Researcher: The target is the Metanogen output domain-containing protein from unclassified Candidatus Bathyarchaeota.

Target sequence: MCAGASVREEERRLRALVGFYDSFLKLTLKGLRDVVGERGALSVLKFAAREYGARLAKGFQALSSMDAKEALEEMLKRAGTEPSVTEEGGVLVITLRKCPFRRPEEEPLLCAITEGLIEGFLSAFKKARIHKQKTLAEGADSCVFSVEVLG

Starting minibinder: DDPDESEAEEIEKALFMLELAIDIFKGAEKFLEKKMKKKKGGDDDKEEEMEEFIEMLKEWRRRLKEMEKELKKLLKKIKS

In silico complex, binder last:
Amino acid sequence: MCAGASVREEERRLRALVGFYDSFLKLTLKGLRDVVGERGALSVLKFAAREYGARLAKGFQALSSMDAKEALEEMLKRAGTEPSVTEEGGVLVITLRKCPFRRPEEEPLLCAITEGLIEGFLSAFKKARIHKQKTLAEGADSCVFSVEVLG
Amino acid sequence: DDPDESEAEEIEKALFMLELAIDIFKGAEKFLEKKMKKKKGGDDDKEEEMEEFIEMLKEWRRRLKEMEKELKKLLKKIKS
Repeated sequence: MCAGASVREEERRLRALVGFYDSFLKLTLKGLRDVVGERGALSVLKFAAREYGARLAKGFQALSSMDAKEALEEMLKRAGTEPSVTEEGGVLVITLRKCPFRRPEEEPLLCAITEGLIEGFLSAFKKARIHKQKTLAEGADSCVFSVEVLG
Repeated sequence: DDPDESEAEEIEKALFMLELAIDIFKGAEKFLEKKMKKKKGGDDDKEEEMEEFIEMLKEWRRRLKEMEKELKKLLKKIKS
């Protein structure tokens, strides 16, 4: 009766507010690019995302016995990305079927956040370097990243 | 099948994204503030534009933190 409708209305309101801040993040990123240039914006995004990713990884290590691959997959699930993490010839291949951001083609620099997040997260386990293969923002069916584990 | 569990997962994603956004804004604020401290006199238009942008980031970070508090309250209700 009313209980289900009340929860759905609150969910809709919160979803709208989150979507609003997601859109505002895109506008803010555009403003950042205008103020410090594309290279500067990219540098800030990657650095901040790496810091956040590393912090998340330490939280996972403290609360579970998951290895790096399992922990990364769980983190990416929480970001709503429908992830798959496989290992091929000593390289992790990460496939995301959903972007954590809405309409990522509107602001391709947002992909730098995802790259930084993954790279920062994995750095808590071992040194890693991420390479973008293809993304939903570029019109692909999924985002695909490869990660070389360094040392 | 349980709508409360599905809603909780959506709220957890929203909290993840809010925390990510808060950290991104904080990083940008610190970077820009440091840049302004090192700035010699010169382009007042650029400095004013940067100051306005920094203030916007601070206001949005404050609002995101308020939103985060509300979402955490809702999540607690759903899981209780």

Modeller: All structures and effects on binding here are computed predictions, not measurements.

Researcher: Would you expect the binder edits Ile24Asp and Leu74Val to destabilise the complex?

Modeller: Yes, it is likely destabilised severely, so the starting design remains the current lead. Ile24, on the binder's first helix, rests against target Ala48 and Ile113, while Leu74, on the second, meets target Glu10 and Leu14. The mutant cannot be placed reliably. Burying a carboxylate among nonpolar side chains is a plausible cause, though neither edit is isolated.

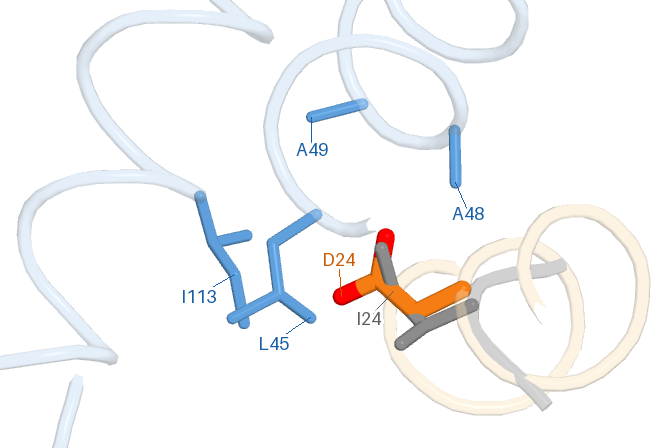
Ile24Asp near target Leu45, Ala48, Ala49 and Ile113, with the old side chain gray, the new one orange and target residues blue. These views use one predicted model apiece and draw its polar contacts as dashes; the text goes by what most predictions agree on, which may be fewer bonds.

Researcher: Does a mutant with Phe16Tyr and Leu57Val gain or lose affinity?

Modeller: It is predicted to lose a great deal and is dropped. Binder Phe16 nestles among target Tyr52, Leu56, Met75, Ala79 and Leu117, and binder Leu57 touches target Thr28. No dependable arrangement emerges afterwards. The largely nonpolar pocket may resist a hydroxyl, or valine may be too short and less comfortable in a helix.

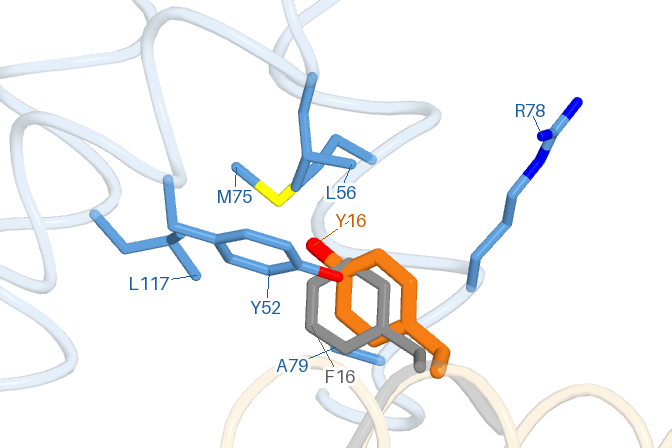
Phe16Tyr among target Tyr52, Leu56, Met75, Ala79 and Leu117.

Researcher: What is the expected outcome of Trp60Gln relative to the current lead?

Modeller: Binding is likely comparable, so tryptophan stays. Its ring spans target Phe20, Tyr21 and Phe24, whereas glutamine reaches only Phe24. Target Tyr21 also loses binder Leu64 and Met67 but picks up Met17. The large ring seems dispensable here.

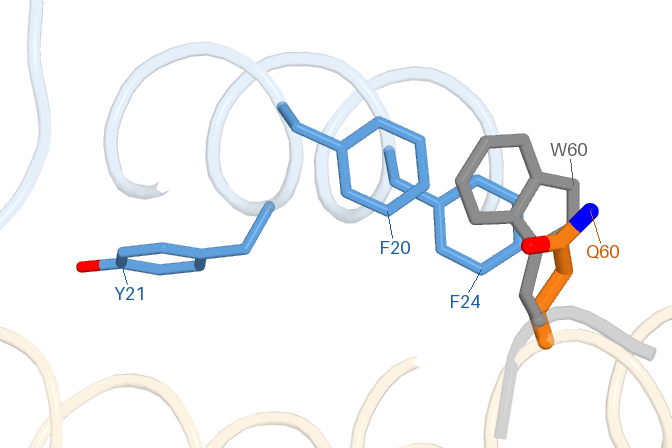
Trp60Gln beside target Phe20, Tyr21 and Phe24.

Researcher: How would you rate Glu7Asp with Arg63Met?

Modeller: Neutral in the prediction, and neither is kept. Aspartate pairs with target Arg15 but, like the glutamate, sits near negatively charged target Glu11. Binder position 63 goes from grazing target Tyr21 to leaning on Phe24. Losses elsewhere, including binder Glu19's hydrogen bond to target Tyr52, may cancel the gains.

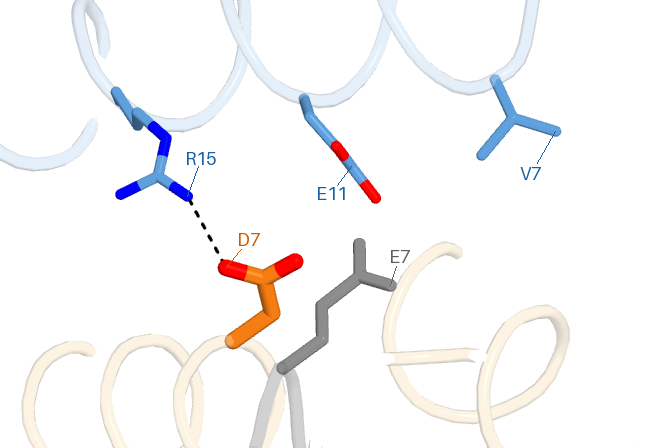
Glu7Asp near target Val7, Glu11 and Arg15.

Researcher: After Phe16Met and Leu20Gly, does binding go down?

Modeller: Yes, predicted binding falls, and the current lead stands. Binder Phe16 fills its pocket and Leu20 lies against target Tyr52 and Ile113, but the mutant's placement is uncertain. Together the edits remove nonpolar bulk, and glycine may also loosen the helix.

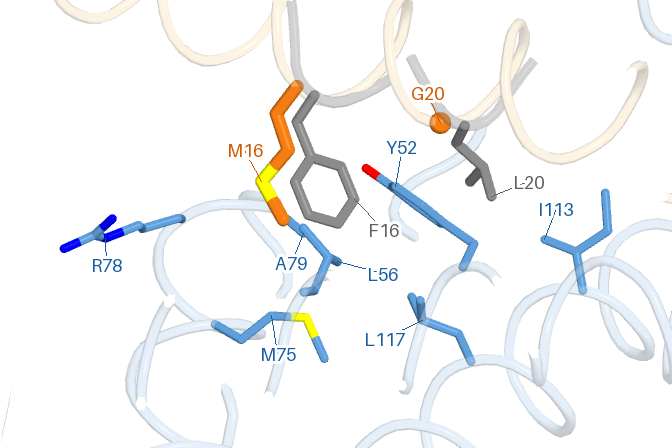
Phe16Met and Leu20Gly with target Tyr52, Met75, Ala79, Ile113 and Leu117.

Researcher: Would Ser6Arg with Asp23Tyr destabilise the complex?

Modeller: No, it is predicted to be stabilised, and this mutant becomes the current lead. Binder Asp23 touches target Tyr52 and forms a salt bridge with Arg55. Tyrosine gives up that bridge but lies against both residues and target Glu51, while binder Leu20 gains target Leu117. Position 6 has no lasting contact either way, so the ring's broader surface is a tempting explanation, though it is not tested alone.

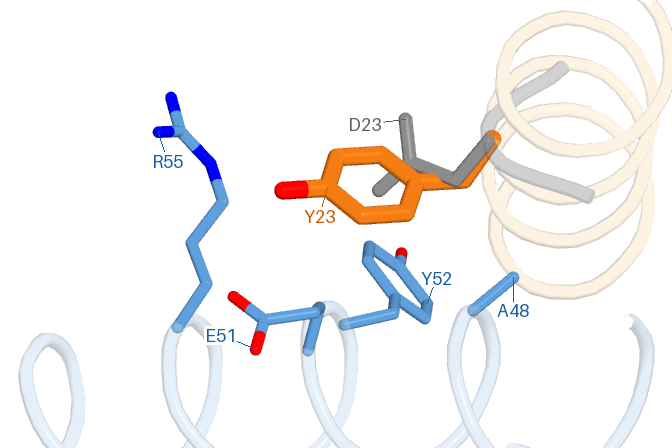
Asp23Tyr beside target Ala48, Glu51, Tyr52 and Arg55.

Researcher: Is affinity gained or lost with Phe53His and Met67Trp?

Modeller: Neither; modelled affinity is conserved, and the edits are left behind. Binder Phe53 covers target Thr28, Gly31 and Leu32, of which histidine retains only Gly31. At binder position 67, tryptophan keeps target Leu17 and exchanges Phe20 for Phe24. A new salt bridge from binder Glu7 to target Arg15 may help offset the reduced coverage.

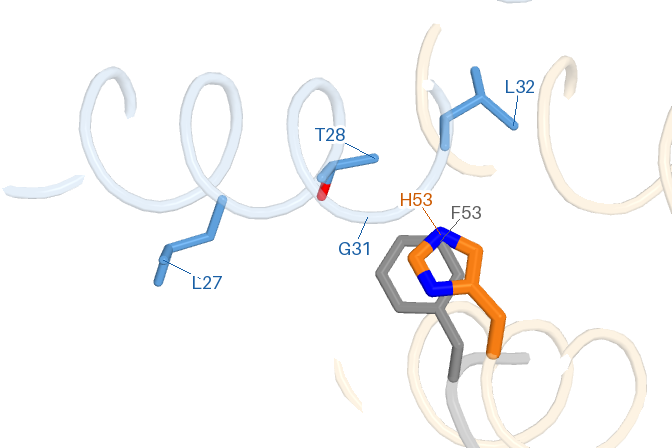
Phe53His facing target Leu27, Thr28, Gly31 and Leu32.

Researcher: What outcome do you expect from Leu74Tyr?

Modeller: Binding is likely similar to the current lead's, so leucine stays. The side chain shifts from target Glu10 to Leu14, and binder Leu20 loses target Leu117. The larger ring apparently just trades one contact for another.

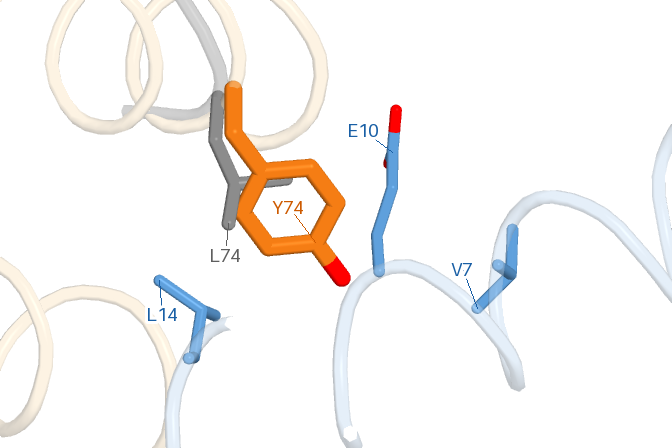
Leu74Tyr near target Val7, Glu10 and Leu14.

Researcher: Rate Lys46Arg with Met67Gln for binding.

Modeller: Beneficial, by prediction, and both join the current lead. Binder Lys46 has no consistent partner, while arginine just brushes target Val35. Binder Met67 touches target Leu17 and Phe20, while glutamine keeps only Leu17. Binder Trp60 also gains target Leu27. These small shifts do not clearly explain the gain.

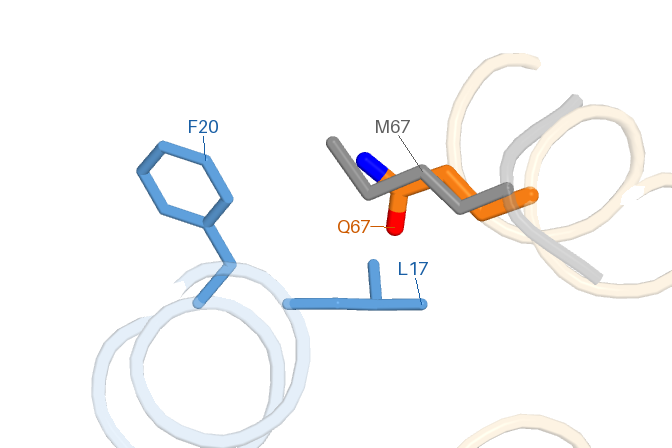
Met67Gln beside target Leu17 and Phe20.

Researcher: Does binding drop after Leu20Tyr and Ile24Val?

Modeller: Yes, it is expected to drop, so neither is adopted. Tyrosine keeps leucine's partners, target Tyr52 and Ile113, adds Leu25, Ala48 and Ala49, and hydrogen-bonds to the backbone of target Leu45. Valine retains target Leu45 and Ala48 but loses Leu25, Ala49 and Ile113. Binder Phe16 also parts from target Leu56 and Met75. The bulky ring may displace its neighbours, or valine may underfill its site.

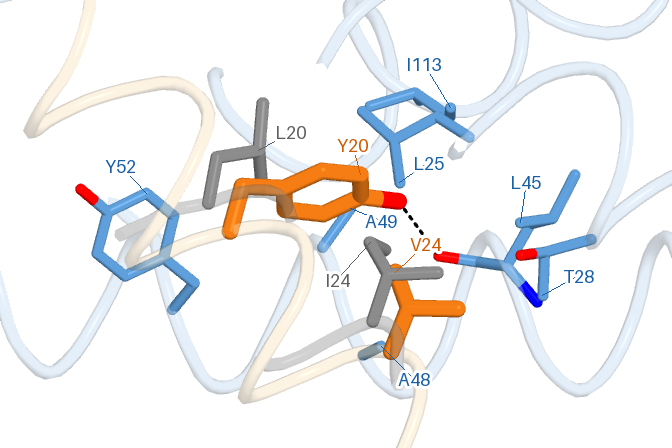
Ile24Val and Leu20Tyr among target Leu25, Leu45, Ala48, Ala49, Tyr52 and Ile113.

Researcher: Would you expect Ala14Phe with Ile24Val to destabilise the complex?

Modeller: Yes, it is likely destabilised, and the current lead holds. Phenylalanine firms up alanine's glancing contact with target Val18, but valine keeps only target Ile113 from isoleucine's cluster. Both mutants containing Val24 fare worse, which suggests that isoleucine's extra carbon matters, although each carries a second edit.

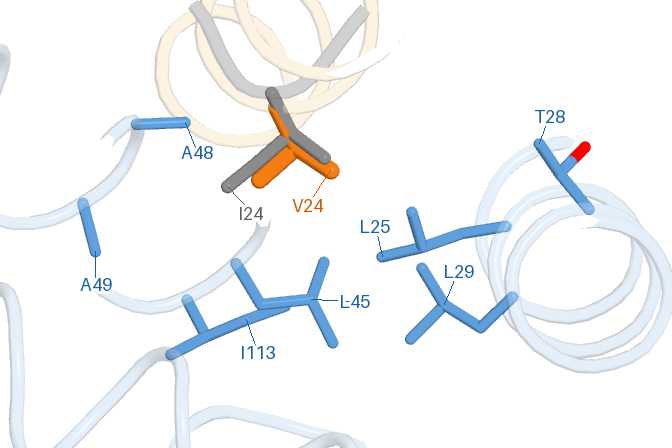
Ile24Val among target Leu25, Leu45, Ala48, Ala49 and Ile113.

Researcher: Does the mutant with Ile11Tyr and Ala21Arg gain or lose affinity?

Modeller: It loses predicted affinity and is set aside. Binder position 11 touches target Leu14 either way. Arginine keeps alanine's contact with target Leu25 and adds Tyr21 and Asp22, hydrogen-bonding to that tyrosine's backbone. However, binder Ile24 loses target Leu25, and binder Ala28 loses target Leu32. Accommodating larger side chains may push the first helix out of position.

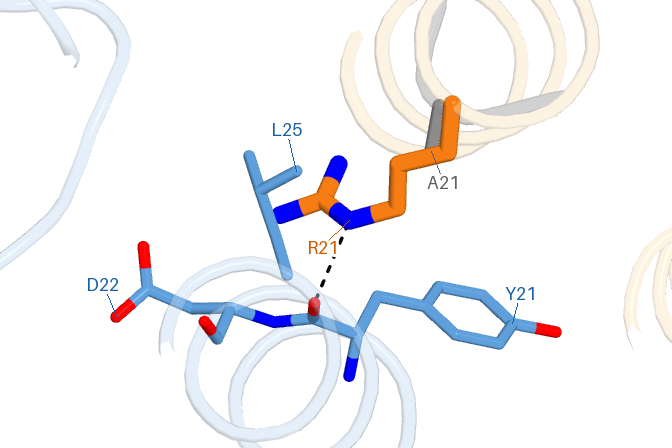
Ala21Arg beside target Tyr21, Asp22 and Leu25.

Researcher: Give the expected binding outcome of Glu70Arg.

Modeller: Likely comparable, so glutamate remains. It has no regular partner on the target, and arginine only brings a positive charge near target Arg13. This position seems to contribute little with either charge.

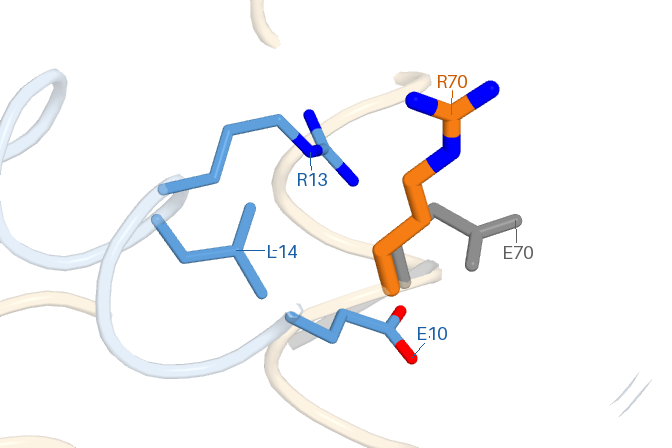
Glu70Arg near target Glu10, Arg13 and Leu14.

Researcher: How does Phe25Lys rate?

Modeller: Beneficial for predicted binding, and it enters the current lead. Phenylalanine lies against target Phe24 and Thr28, whereas lysine hydrogen-bonds to Thr28. Farther off, binder Arg6 gains a salt bridge with target Glu11, although binder Phe16 loses target Leu56, Met75 and Arg78. A flexible polar side chain may suit the threonine's surroundings, but the benefit could also come from the helix settling differently.

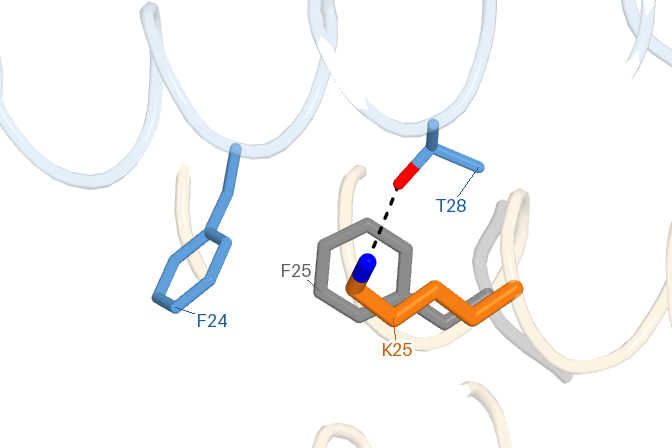
Phe25Lys beside target Phe24 and Thr28.

Researcher: With Ile11Val and Leu71Arg, does binding go down?

Modeller: Yes, computed binding declines, and both are discarded. Valine preserves isoleucine's contact with target Leu14. Binder Leu71 only skims target Leu14, Leu17 and Tyr21, while arginine settles against Leu17. The contacts offer no clear reason for the decline.

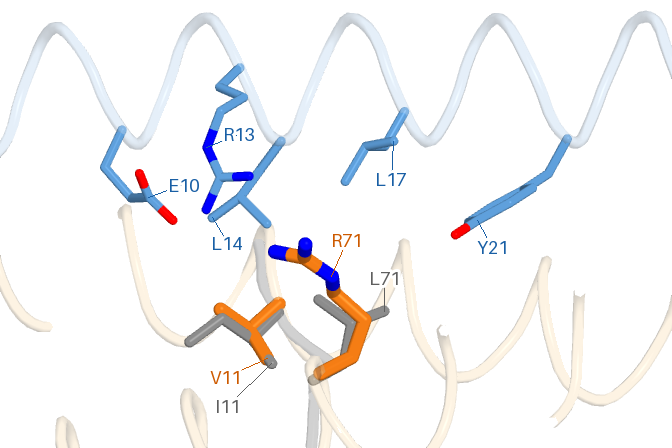
Leu71Arg and Ile11Val with target Arg13, Leu14, Leu17 and Tyr21.

Researcher: Would Ala28Arg and Lys35Ala destabilise the complex?

Modeller: Yes, a large destabilisation is predicted, so the current lead is unchanged. Arginine keeps alanine's contact with target Leu32 and hydrogen-bonds to the backbone of target Thr28, while trimming binder Lys35 removes its contact with target Val36. Binder Lys25 loses its hydrogen bond, and binder Phe53 leaves target Gly31 and Leu32. Arginine may crowd a tight junction, though losing the lysine could matter too.

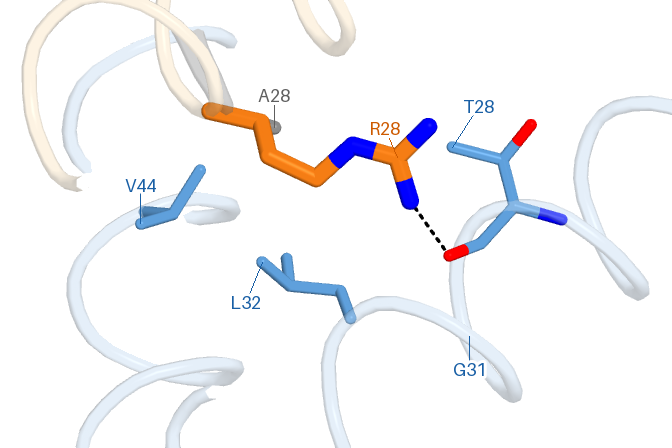
Ala28Arg among target Thr28, Gly31, Leu32 and Val44.

Researcher: Do Lys13Phe and Leu20Arg bring a gain or a loss of affinity?

Modeller: A predicted loss, so neither is retained. Binder position 13 touches target Val18 in both forms. Arginine keeps leucine's contacts with target Tyr52 and Phe101 but exchanges Ile113 for Leu25. A charge is probably costly in such nonpolar surroundings, although the two edits' effects cannot be separated.

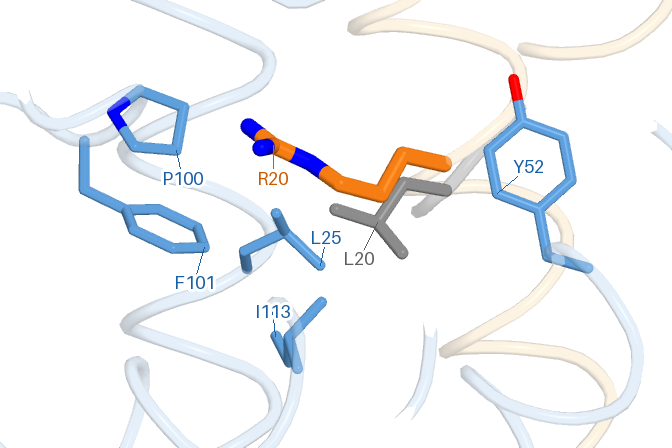
Leu20Arg among target Leu25, Tyr52, Phe101 and Ile113.

Researcher: What is the expected outcome of Glu7Leu with Leu32Ile?

Modeller: Binding is likely improved, making this the current lead. Binder Glu7 sits near the like charge of target Glu10, whereas leucine lies along target Glu10 and Glu11. Binder Ile32 keeps the contact with target Leu32 and adds Val35. Binder Pro3 also reaches target Val7, though Lys25's hydrogen bond to the target disappears. Reduced repulsion and added nonpolar contact may both contribute.

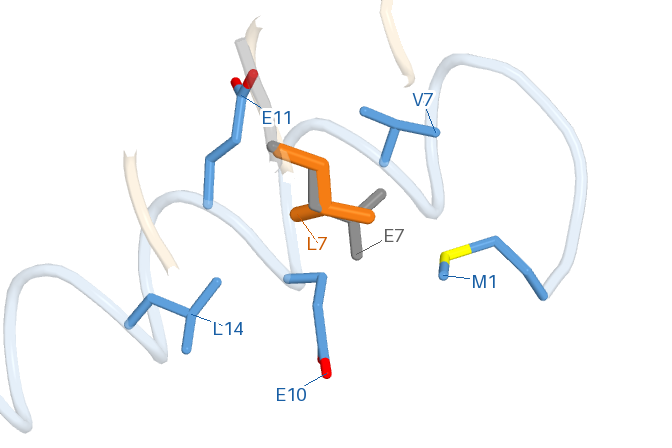
Glu7Leu near target Val7, Glu10, Glu11 and Leu14.

Researcher: How would you rate Leu18Ala with Phe53Met?

Modeller: Harmful to modelled binding, so they are not carried forward. Alanine still touches target Tyr21, and methionine still meets target Thr28, Gly31 and Leu32. Elsewhere, binder Pro3 loses target Val7 and binder Ala21 loses target Leu25. Since the edited positions keep their partners, the cause is unclear, but the smaller side chains may cover them less fully.

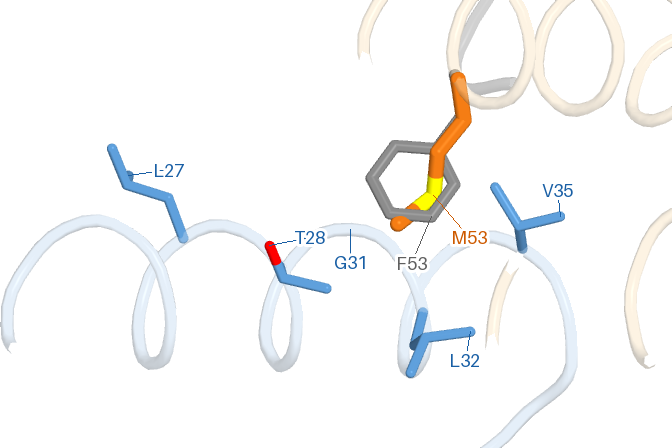
Phe53Met facing target Thr28, Gly31, Leu32 and Val35.

Researcher: Which design is best overall?

Modeller: The one carrying Ser6Arg, Glu7Leu, Asp23Tyr, Phe25Lys, Leu32Ile, Lys46Arg and Met67Gln. It is predicted to bind far better than the starting design, with a confidently modelled interface.

Final sequence: DDPDERLAEEIEKALFMLELAIYIKKGAEKFIEKKMKKKKGGDDDREEEMEEFIEMLKEWRRRLKEQEKELKKLLKKIKS

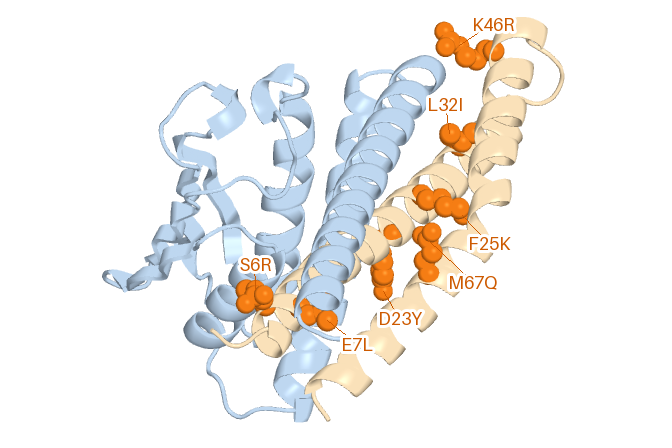
The whole final complex, with the target pale blue, the binder pale orange and side chains that differ from the start as orange spheres.

Researcher: What does this target want from a binder?

Modeller: The predictions favor a nonpolar core on the binder's first helix: Phe16 against target Tyr52, Ala79 and Leu117; Leu20 against target Leu25, Tyr52, Phe101 and Ile113; and Ile24 against target Leu25, Leu45 and Ile113. Small alanines seem to suit binder positions 21 and 28. On the second helix, Phe53 covers target Thr28, Gly31 and Leu32, while binder positions 60, 70 and 74 tolerate the replacements tried.

Around that core, they favor lysine over phenylalanine at binder position 25, the only gain traced to a single edit. Paired edits support Tyr23 across target Glu51, Tyr52 and Arg55, uncharged Leu7 beside target Glu10 and Glu11, and Ile32 against target Leu32 and Val35. In the final model, binder Arg6 pairs with target Glu11, binder Arg46 hydrogen-bonds to the backbone of target Asp34, and binder Gln67 hydrogen-bonds to target Tyr21.

On the evidence of paired edits, the predictions argue against adding charge or a hydroxyl to the core, shrinking its side chains, or placing arginine at binder position 21 or 28. Extra contacts at one residue are a poor guide when its neighbours lose theirs.